# A helical minibinder against a nuclear transport factor 2 family protein

The target is a nuclear transport factor 2 family protein from Actinomycetes.

Target sequence: MANENVIRSFYKARSDGDTKTLHALLAPDVRWHEPGNEDYSGTHQGRETVLKLLDDLKQATNGTFTLEPTAFLTTDEHVVAKIRWSASRGETHVRGNEIAIYRLTSAKIAEAWFHVDGYDPKALSEVFSLP

Starting binder sequence: MSEKERRRVRYLDAIFEVLRELRRLYRRGPDPEIELNARILRKAAEKLMKQLPEETFREYRRRFERIFRQ

The predicted pose of the binder on its target:
């Protein structure tokens, strides 16, 4: 349950724009694996890089990128979250589902993977286009 | 069934649900990260199933194996 509370706090901090809490909950050497073939796709290494990525995604969507956790499952060192997400940019709107898997060490996120489904690929690329 | 046992089976049900979703996604697009995460959850499920009474273990083992058939 302690690890689940870390992930719940992480999503609340993302929703609130609470960068200080996000920083506290990420391991310094976190590995963050974004799926697909988008500008943001691939492995992001290090807490500062991940914080910049999260900020970039929020900025690209003009603050509309929202993630709603609908279920949590905790194993020994992993937390699985099921997420409904949505975002907009201009007149383009995209939504989808996500299975997020976090590995935690010492109550901090050490590694993360995301498996995304139920979205329009063209709309996703338009909404989350990074500079 | 005891409260502890009920918590274990609810947890297994949740793991199995996620494993079915990962398998569905894998069939649409094979991905080493899905394989990795499926292995993590299989391990967690196997550990929990070993803690179940024999009859419950046999039922959950059969369900588990069905997820991974072809």
């Amino acid at each position: 349950m302690a690890n689940e509370n870390v992930i719940r706090s992480f999503y609340k901090a993302r929703s609130d724009g609470d960068t200080k809490t996000l920083h506290a909950l990420l391991a310094p050497d976190v590995r963050w694996h974004e799926p697909g073939n988008e500008d943001y796709s691939g492995t992001h290494q290090g807490r500062e890089t991940v914080l910049k990525l999260l900020d970039d995604l929020k900025q690209a969507t003009n603050g509309t990128f929202t993630l709603e956790p609908t279920a949590f499952l905790t194993t020994d060192e992993h937390v699985v979250a099921k997420i409904r997400w949505s975002a907009s940019r201009g007149e383009t709107h995209v939504r989808g589902n996500e299975i997020a898997i976090y590995r935690l060490t010492s109550a901090k996120i050490a590694e993360a993977w995301f498996h995304v489904d139920g979205y329009d690929p063209k709309a996703l690329s338009e909404v989350f286009s990074l500079p | 069934m005891s409260e502890k046992e009920r918590r274990r089976v609810r947890y297994l049900d949740a793991i199995f649900e996620v494993l079915r979703e990962l398998r569905r996604l894998y069939r649409r697009g094979p991905d080493p990260e899905i394989e990795l995460n499926a292995r993590i959850l299989r391990k967690a499920a196997e550990k929990l199933m070993k803690q179940l009474p024999e009859e419950t273990f046999r039922e959950y083992r059969r369900r588990f194996e069905r997820i991974f058939r072809q």

All structures here are computed, and every gain or loss in binding is a prediction, not a measurement.

## The second helix against the target's sheet and loop

Replacing the binder's Asn37 with Tyr is predicted to impair binding severely. In the starting design, which serves as the current lead, this second-helix asparagine lies against the target's Ile101 and Trp113 and forms a hydrogen bond with its His115. The variant cannot be placed reliably on the target. A bulky aromatic ring probably does not fit where a small amide sits close to the sheet.

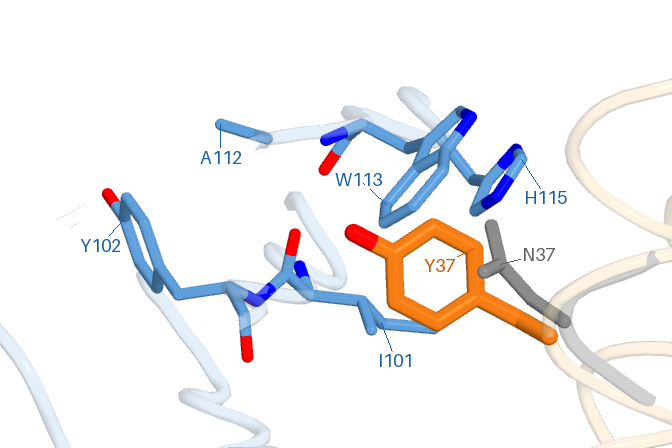
Asn37 to Tyr, laid onto the earlier pose near the target's Ile101, Trp113 and His115, with the old side chain gray, the new one orange and target residues blue. Throughout, dashed lines are the polar contacts of just the one model drawn; only those that persist from model to model count as bonds in the text.

Changing Ala44 to Ser ranks lower than the current lead. The alanine, farther along the second helix, rests on Thr75 in a target loop, while the serine variant has no dependable binding pose. The added hydroxyl may be costly to bury, and serine also supports a helix less well than alanine.

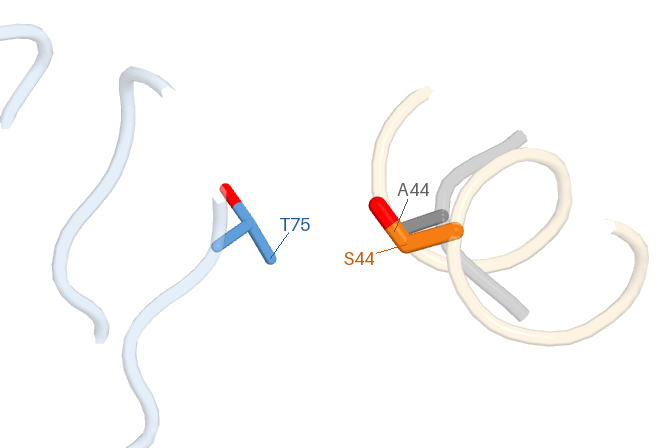
Ala44 to Ser beside the target's Thr75.

The replacement of Leu36 with Ile underperforms in silico. Leu36, also on the second helix, leans on the target's Trp113, but isoleucine keeps no consistent contact with the target. A hydrogen bond from the binder's Tyr11 to the backbone of the target's Thr74 disappears as well. Since the two side chains are isomers, shape is the likely cause: isoleucine branches next to the backbone and may not reach the indole ring in the same way.

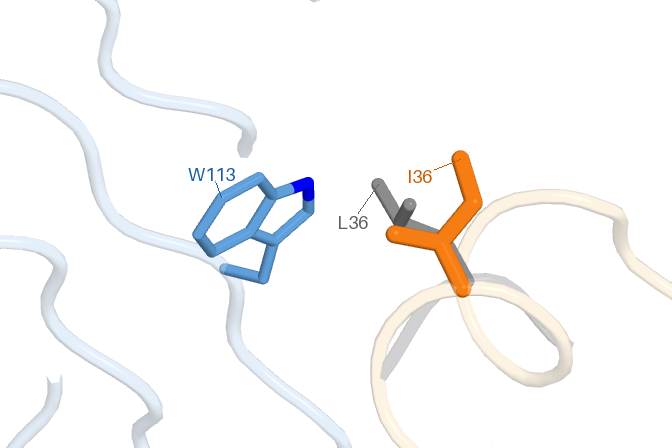
Leu36 to Ile beside the target's Trp113.

Changing Leu36 to Glu is expected to hurt badly. The contact with the target's Trp113 gives way to a complex whose arrangement is uncertain. Glutamate brings a negative charge close to the indole and offers less nonpolar surface, which plausibly makes it a poor cover for the ring.

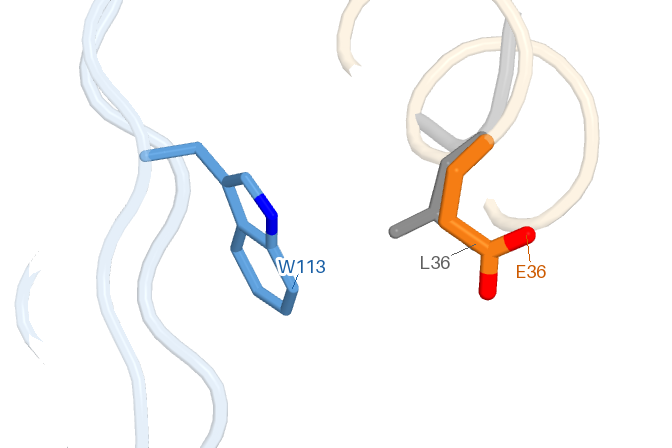
Leu36 to Glu beside the target's Trp113.

With Lys47 changed to Met, the design ranks far lower. This second-helix lysine forms a salt bridge with Asp76 in the target's loop, and the methionine variant finds no convincing pose. Methionine has a similar reach but no charge, suggesting that the ion pair helps secure this end of the interface.

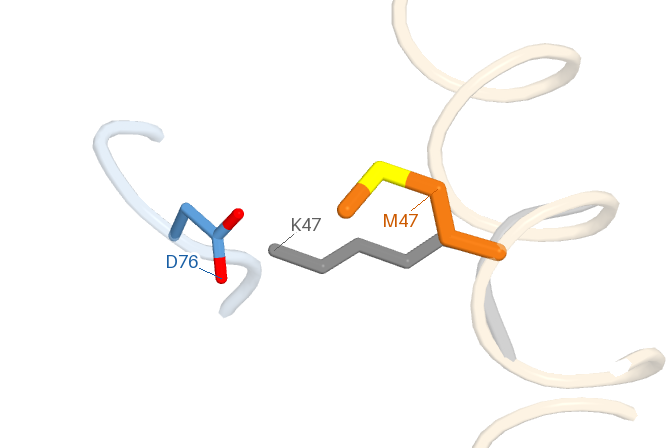
Lys47 to Met, laid onto the earlier pose beside the target's Asp76.

## Around the target's Asp117 and Trp113

Replacing Leu25 with Lys is predicted to impair binding greatly. Leu25, on the first helix, lies against the target's Asp117. A lysine might seem a natural partner for that acid, yet the variant cannot be positioned with confidence. The binder's Arg24 and Arg28 already pair with Asp117, so another positive charge may add little while sacrificing the leucine's nonpolar packing.

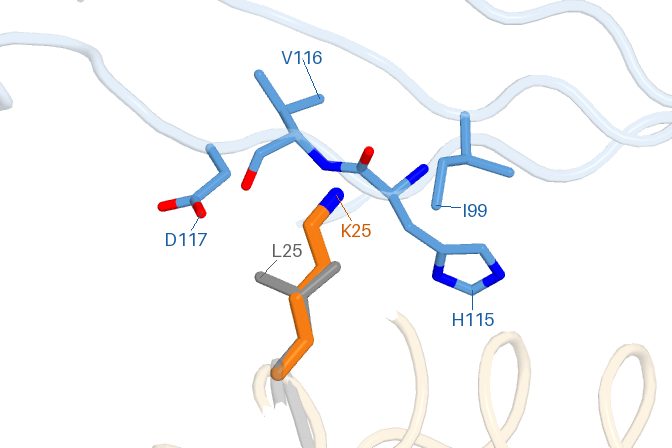
Leu25 to Lys, laid onto the earlier pose near the target's Ile99, His115, Val116 and Asp117.

The variant changing Asn37 to Trp ranks lower. Asparagine's fit against the target's Ile101, Trp113 and His115 is again exchanged for an unresolved pose. As with tyrosine, crowding is a reasonable explanation, although size alone does not set the penalty, since the larger tryptophan costs less.

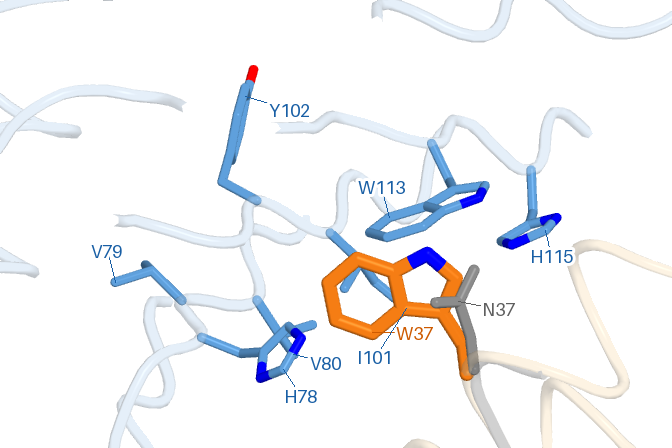
Asn37 to Trp, laid onto the earlier pose among target residues including Val80, Ile101, Trp113 and His115.

Changing Leu36 to Thr underperforms by a wide margin in silico. Where leucine covers the target's Trp113, threonine yields no trustworthy complex. It shares isoleucine's early branch and is also shorter and more polar, so it probably serves both the helix and the indole contact poorly.

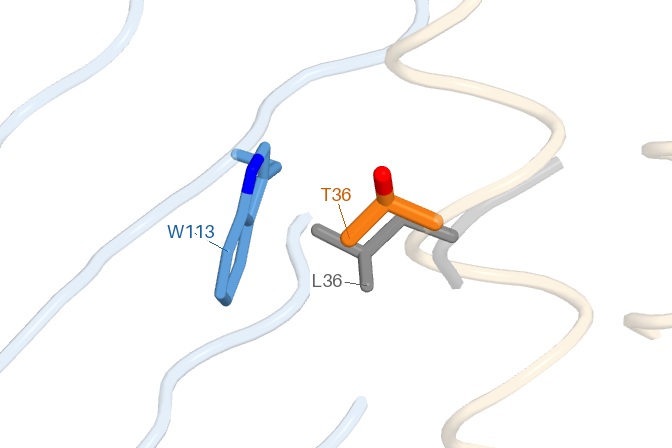
Leu36 to Thr beside the target's Trp113.

Replacing Glu21 with Val together with Glu33 with Val is expected to hurt considerably. On the first helix, Glu21 pairs with the target's Lys82 and touches its Ile99; on the second, Glu33 lies against the target's His33 and Trp113. The double variant has no well-defined pose. It removes a salt bridge and puts two residues of low helix propensity into helices, but the loss cannot be assigned to either replacement.

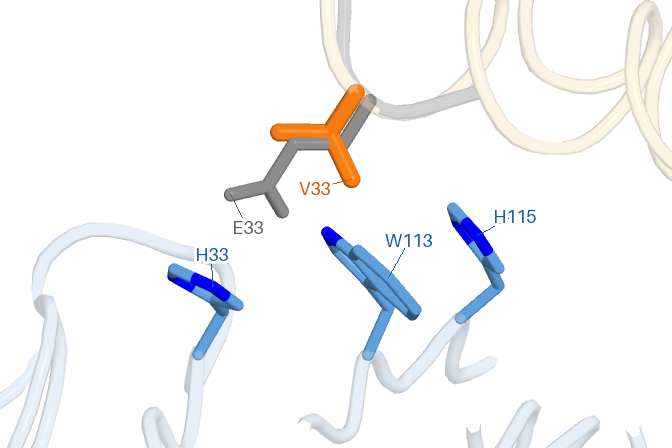
Glu33 to Val, one of the paired replacements, near the target's His33, Trp113 and His115.

## The first helix at the target's Leu73

Changing Tyr11 to His is predicted to improve binding greatly, and the variant becomes the current lead. The first-helix tyrosine touches the target's Leu73 and Thr74 and hydrogen-bonds to the Thr74 backbone. Histidine keeps the Leu73 contact and the hydrogen bond, but no longer packs against Thr74, and the binder's Arg24 loses its salt bridge with the target's Asp117. These losses do not explain the gain. A smaller side chain may simply sit more comfortably at this edge of the sheet.

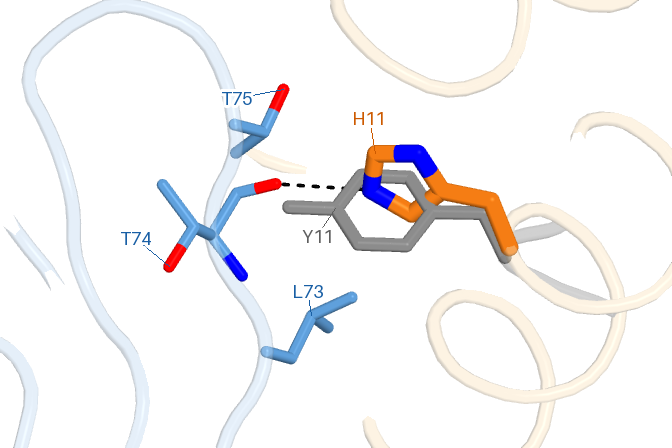
Tyr11 to His near the target's Leu73, Thr74 and Thr75.

Replacing His11 with Leu along with Glu33 with Asn outperforms that design in silico, so both replacements enter the current lead. Leu11 stays against the target's Leu73, a natural hydrophobic partner, while giving up the backbone hydrogen bond, which therefore appears dispensable. Asn33 keeps the contact with the target's Trp113 but leaves its His33. Elsewhere, the binder's Leu22 parts from the target's Ile99. Better nonpolar pairing or the removal of a charge beside the indole could account for the gain; this variant cannot separate them.

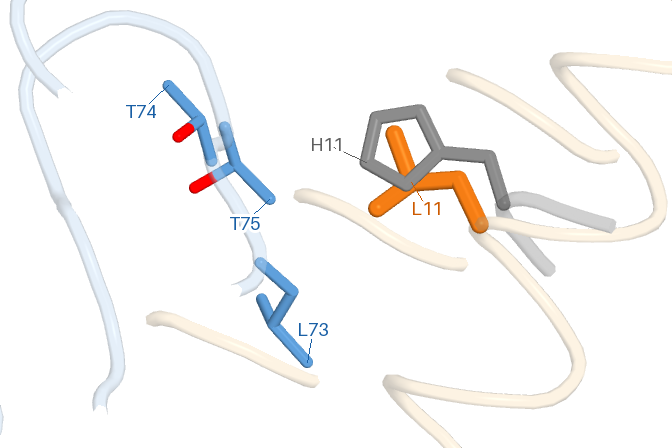
His11 to Leu, one of the paired replacements, near the target's Leu73, Thr74 and Thr75.

## Around the target's Trp113 and His115

The combination of Leu25 to Ala and Asn37 to Ser ranks far below the current lead. Both replacements shorten an interface side chain, one lying on the target's Asp117 and the other meeting its Ile101, Trp113 and His115. No reliable pose emerges. Lost packing is a plausible cause, although this variant alone does not show at which position.

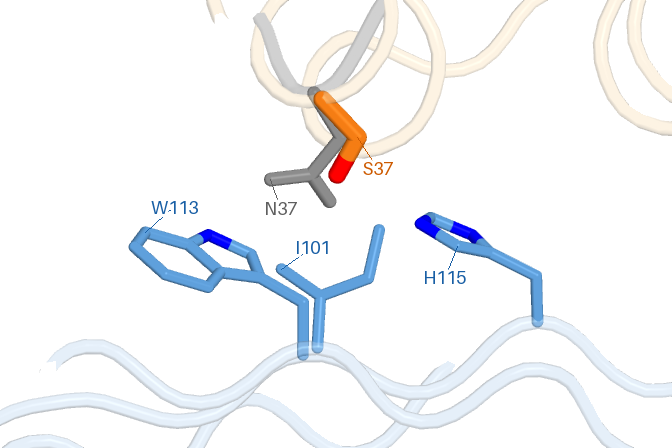
Asn37 to Ser, one of the paired replacements, laid onto the earlier pose near the target's Ile101, Trp113 and His115.

Changing Leu36 to Arg leaves predicted binding about the same, and leucine stays. Arginine still lies on the target's Trp113, and the binder's Leu22 regains the target's Ile99, but the new positive charge comes close to the target's Arg103. Favorable packing and repulsion may roughly cancel. Taken with isoleucine, threonine and glutamate, the result suggests that this position needs reach toward the indole, without an early branch or a negative charge.

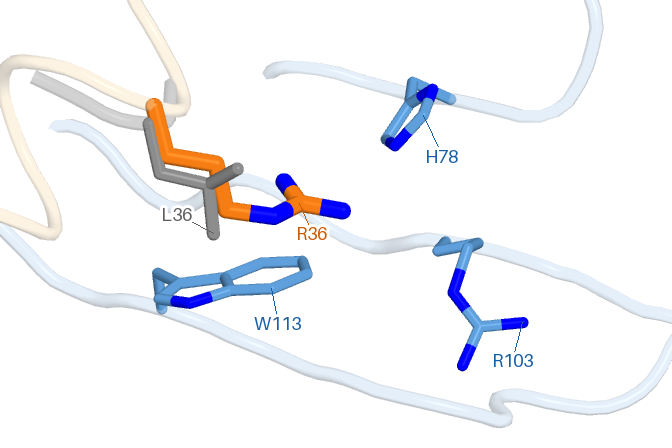
Leu36 to Arg near the target's His78, Arg103 and Trp113.

Replacing Leu22 with Ile is expected to hurt substantially. Both versions of this first-helix residue touch the target's His115, but the binder as a whole adopts a different pose with isoleucine. The retained contact does not explain the loss. Moving the branch toward the backbone may disturb how the helix seats on the sheet.

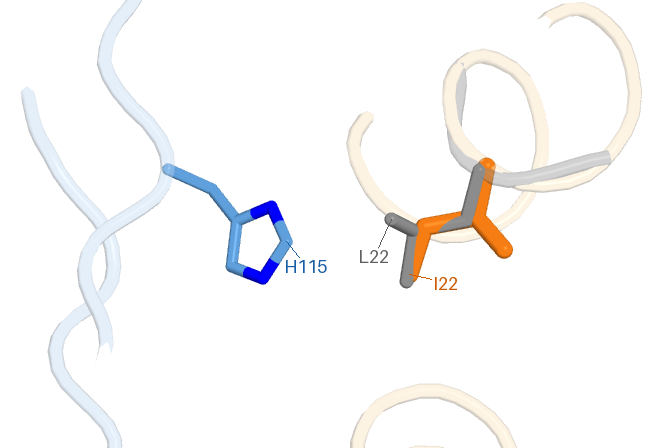
Leu22 to Ile beside the target's His115, with the old binder laid onto the new pose.

## The Leu73 edge and the center of the sheet

With Ile15 changed to Leu, the design ranks about level with the current lead and is not carried forward. This first-helix isoleucine touches the target's Leu73 and Thr75. Leucine keeps only Thr75, while the binder's Leu22 recovers its contact with the target's Ile99. The small trade suggests that branching matters less here than at positions 22 and 36.

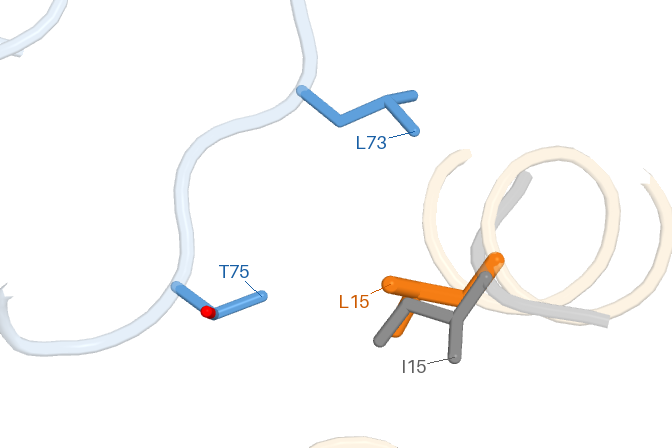
Ile15 to Leu near the target's Leu73 and Thr75.

Changing Asn37 to Phe is predicted to impair binding. The ring touches the target's Ile99, Ile101, Trp113 and Phe114, but the hydrogen bond from position 37 to its His115 is gone. The binder's Asp31 now bonds to that histidine, and its Asn33 to the Phe114 backbone. Meanwhile, the binder's Val18 leaves the target's Val80 and Ile99 for Leu73, which the binder's Ala14 no longer touches. The ring appears to win its new contacts by displacing the first helix, consistent with the poor showing of the other aromatics.

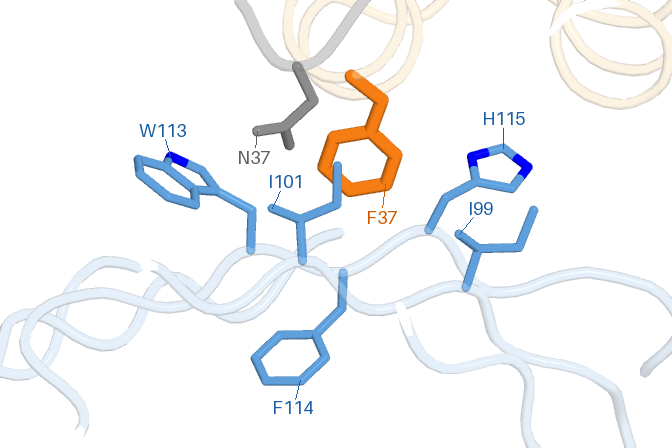
Asn37 to Phe among the target's Ile99, Ile101, Trp113, Phe114 and His115.

Replacing Ala14 with Gly is expected to help, and this variant becomes the current lead. The first-helix alanine presses on the target's Leu73, whereas glycine only grazes it. Glycine usually destabilizes a helix, and the reduced contact does not itself explain a gain. Removing the methyl group may let the helix settle more easily against the target.

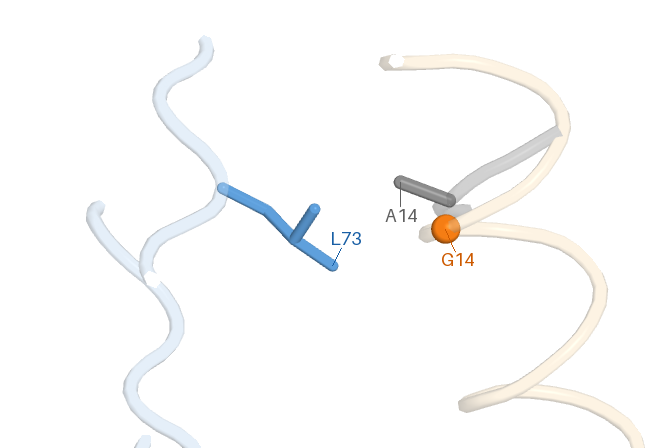
Ala14 to Gly beside the target's Leu73.

Changing Asn37 to Ser on its own makes little difference to the ranking, so asparagine is retained. Serine keeps the hydrogen bond to the target's His115 and packs against it, while letting go of Ile101 and Trp113. The binder's Ile40 and Leu41 pick up the target's Trp113 and Ile101, respectively, apparently compensating. This points to Leu25 to Ala as the likelier cause of the earlier paired loss, with the caveat that the lead has since acquired Gly14.

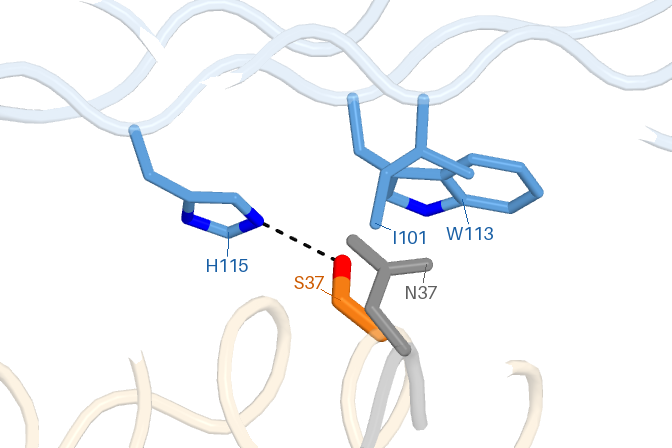
Asn37 to Ser near the target's Ile101, Trp113 and His115.

## What the target wants from a binder

The best design overall carries Tyr11 to Leu, Ala14 to Gly and Glu33 to Asn. It ranks far above the starting design, and its interface is predicted with confidence.

Final binder sequence: MSEKERRRVRLLDGIFEVLRELRRLYRRGPDPNIELNARILRKAAEKLMKQLPEETFREYRRRFERIFRQ

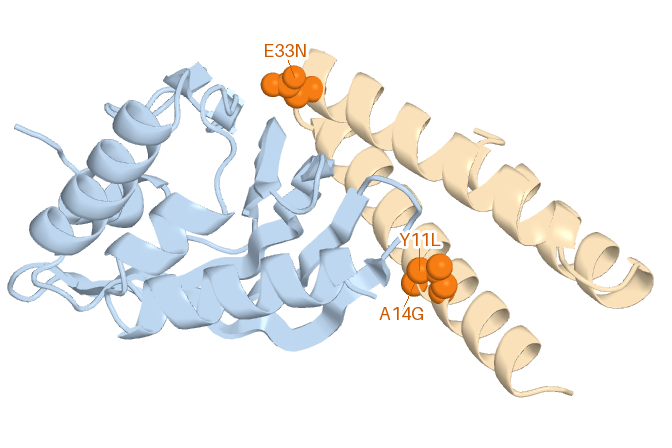
The final complex, with the target pale blue, the binder pale orange and the side chains that differ from the start as orange spheres.

The predictions favor two helices laid across the target's sheet, with closely fitted side chains in the middle. Binder position 37 suits a small polar residue, Asn or Ser, that can hydrogen-bond to the target's His115. Leucine is favored at 22, against the same histidine, and at 25, against the target's Asp117. Position 36 needs to reach the target's Trp113, as Leu and Arg do, and Asn33 also touches and hydrogen-bonds to that tryptophan in the final model. The binder's Val18, Ile34, Ile40 and Leu41 supply further nonpolar packing, though none is varied here.

Near the target's Leu73, the predictions favor modest bulk: His or Leu over Tyr at binder position 11, Gly over Ala at 14, and either Ile or Leu at 15. Along the target's loop, they favor the binder's Ala44 against Thr75 and its Lys47 paired with Asp76. The final model also has salt bridges from the binder's Glu17 to the target's Lys82, and from its Arg24 and Arg28 to Asp117. The binder's Glu21 now lies near that aspartate, a possible source of repulsion.

The replacements to avoid, on these predictions, are aromatics at binder position 37, Ile at 22, Ile, Thr or Glu at 36, Lys and probably Ala at 25, Ser at 44, and loss of the positive charge at 47.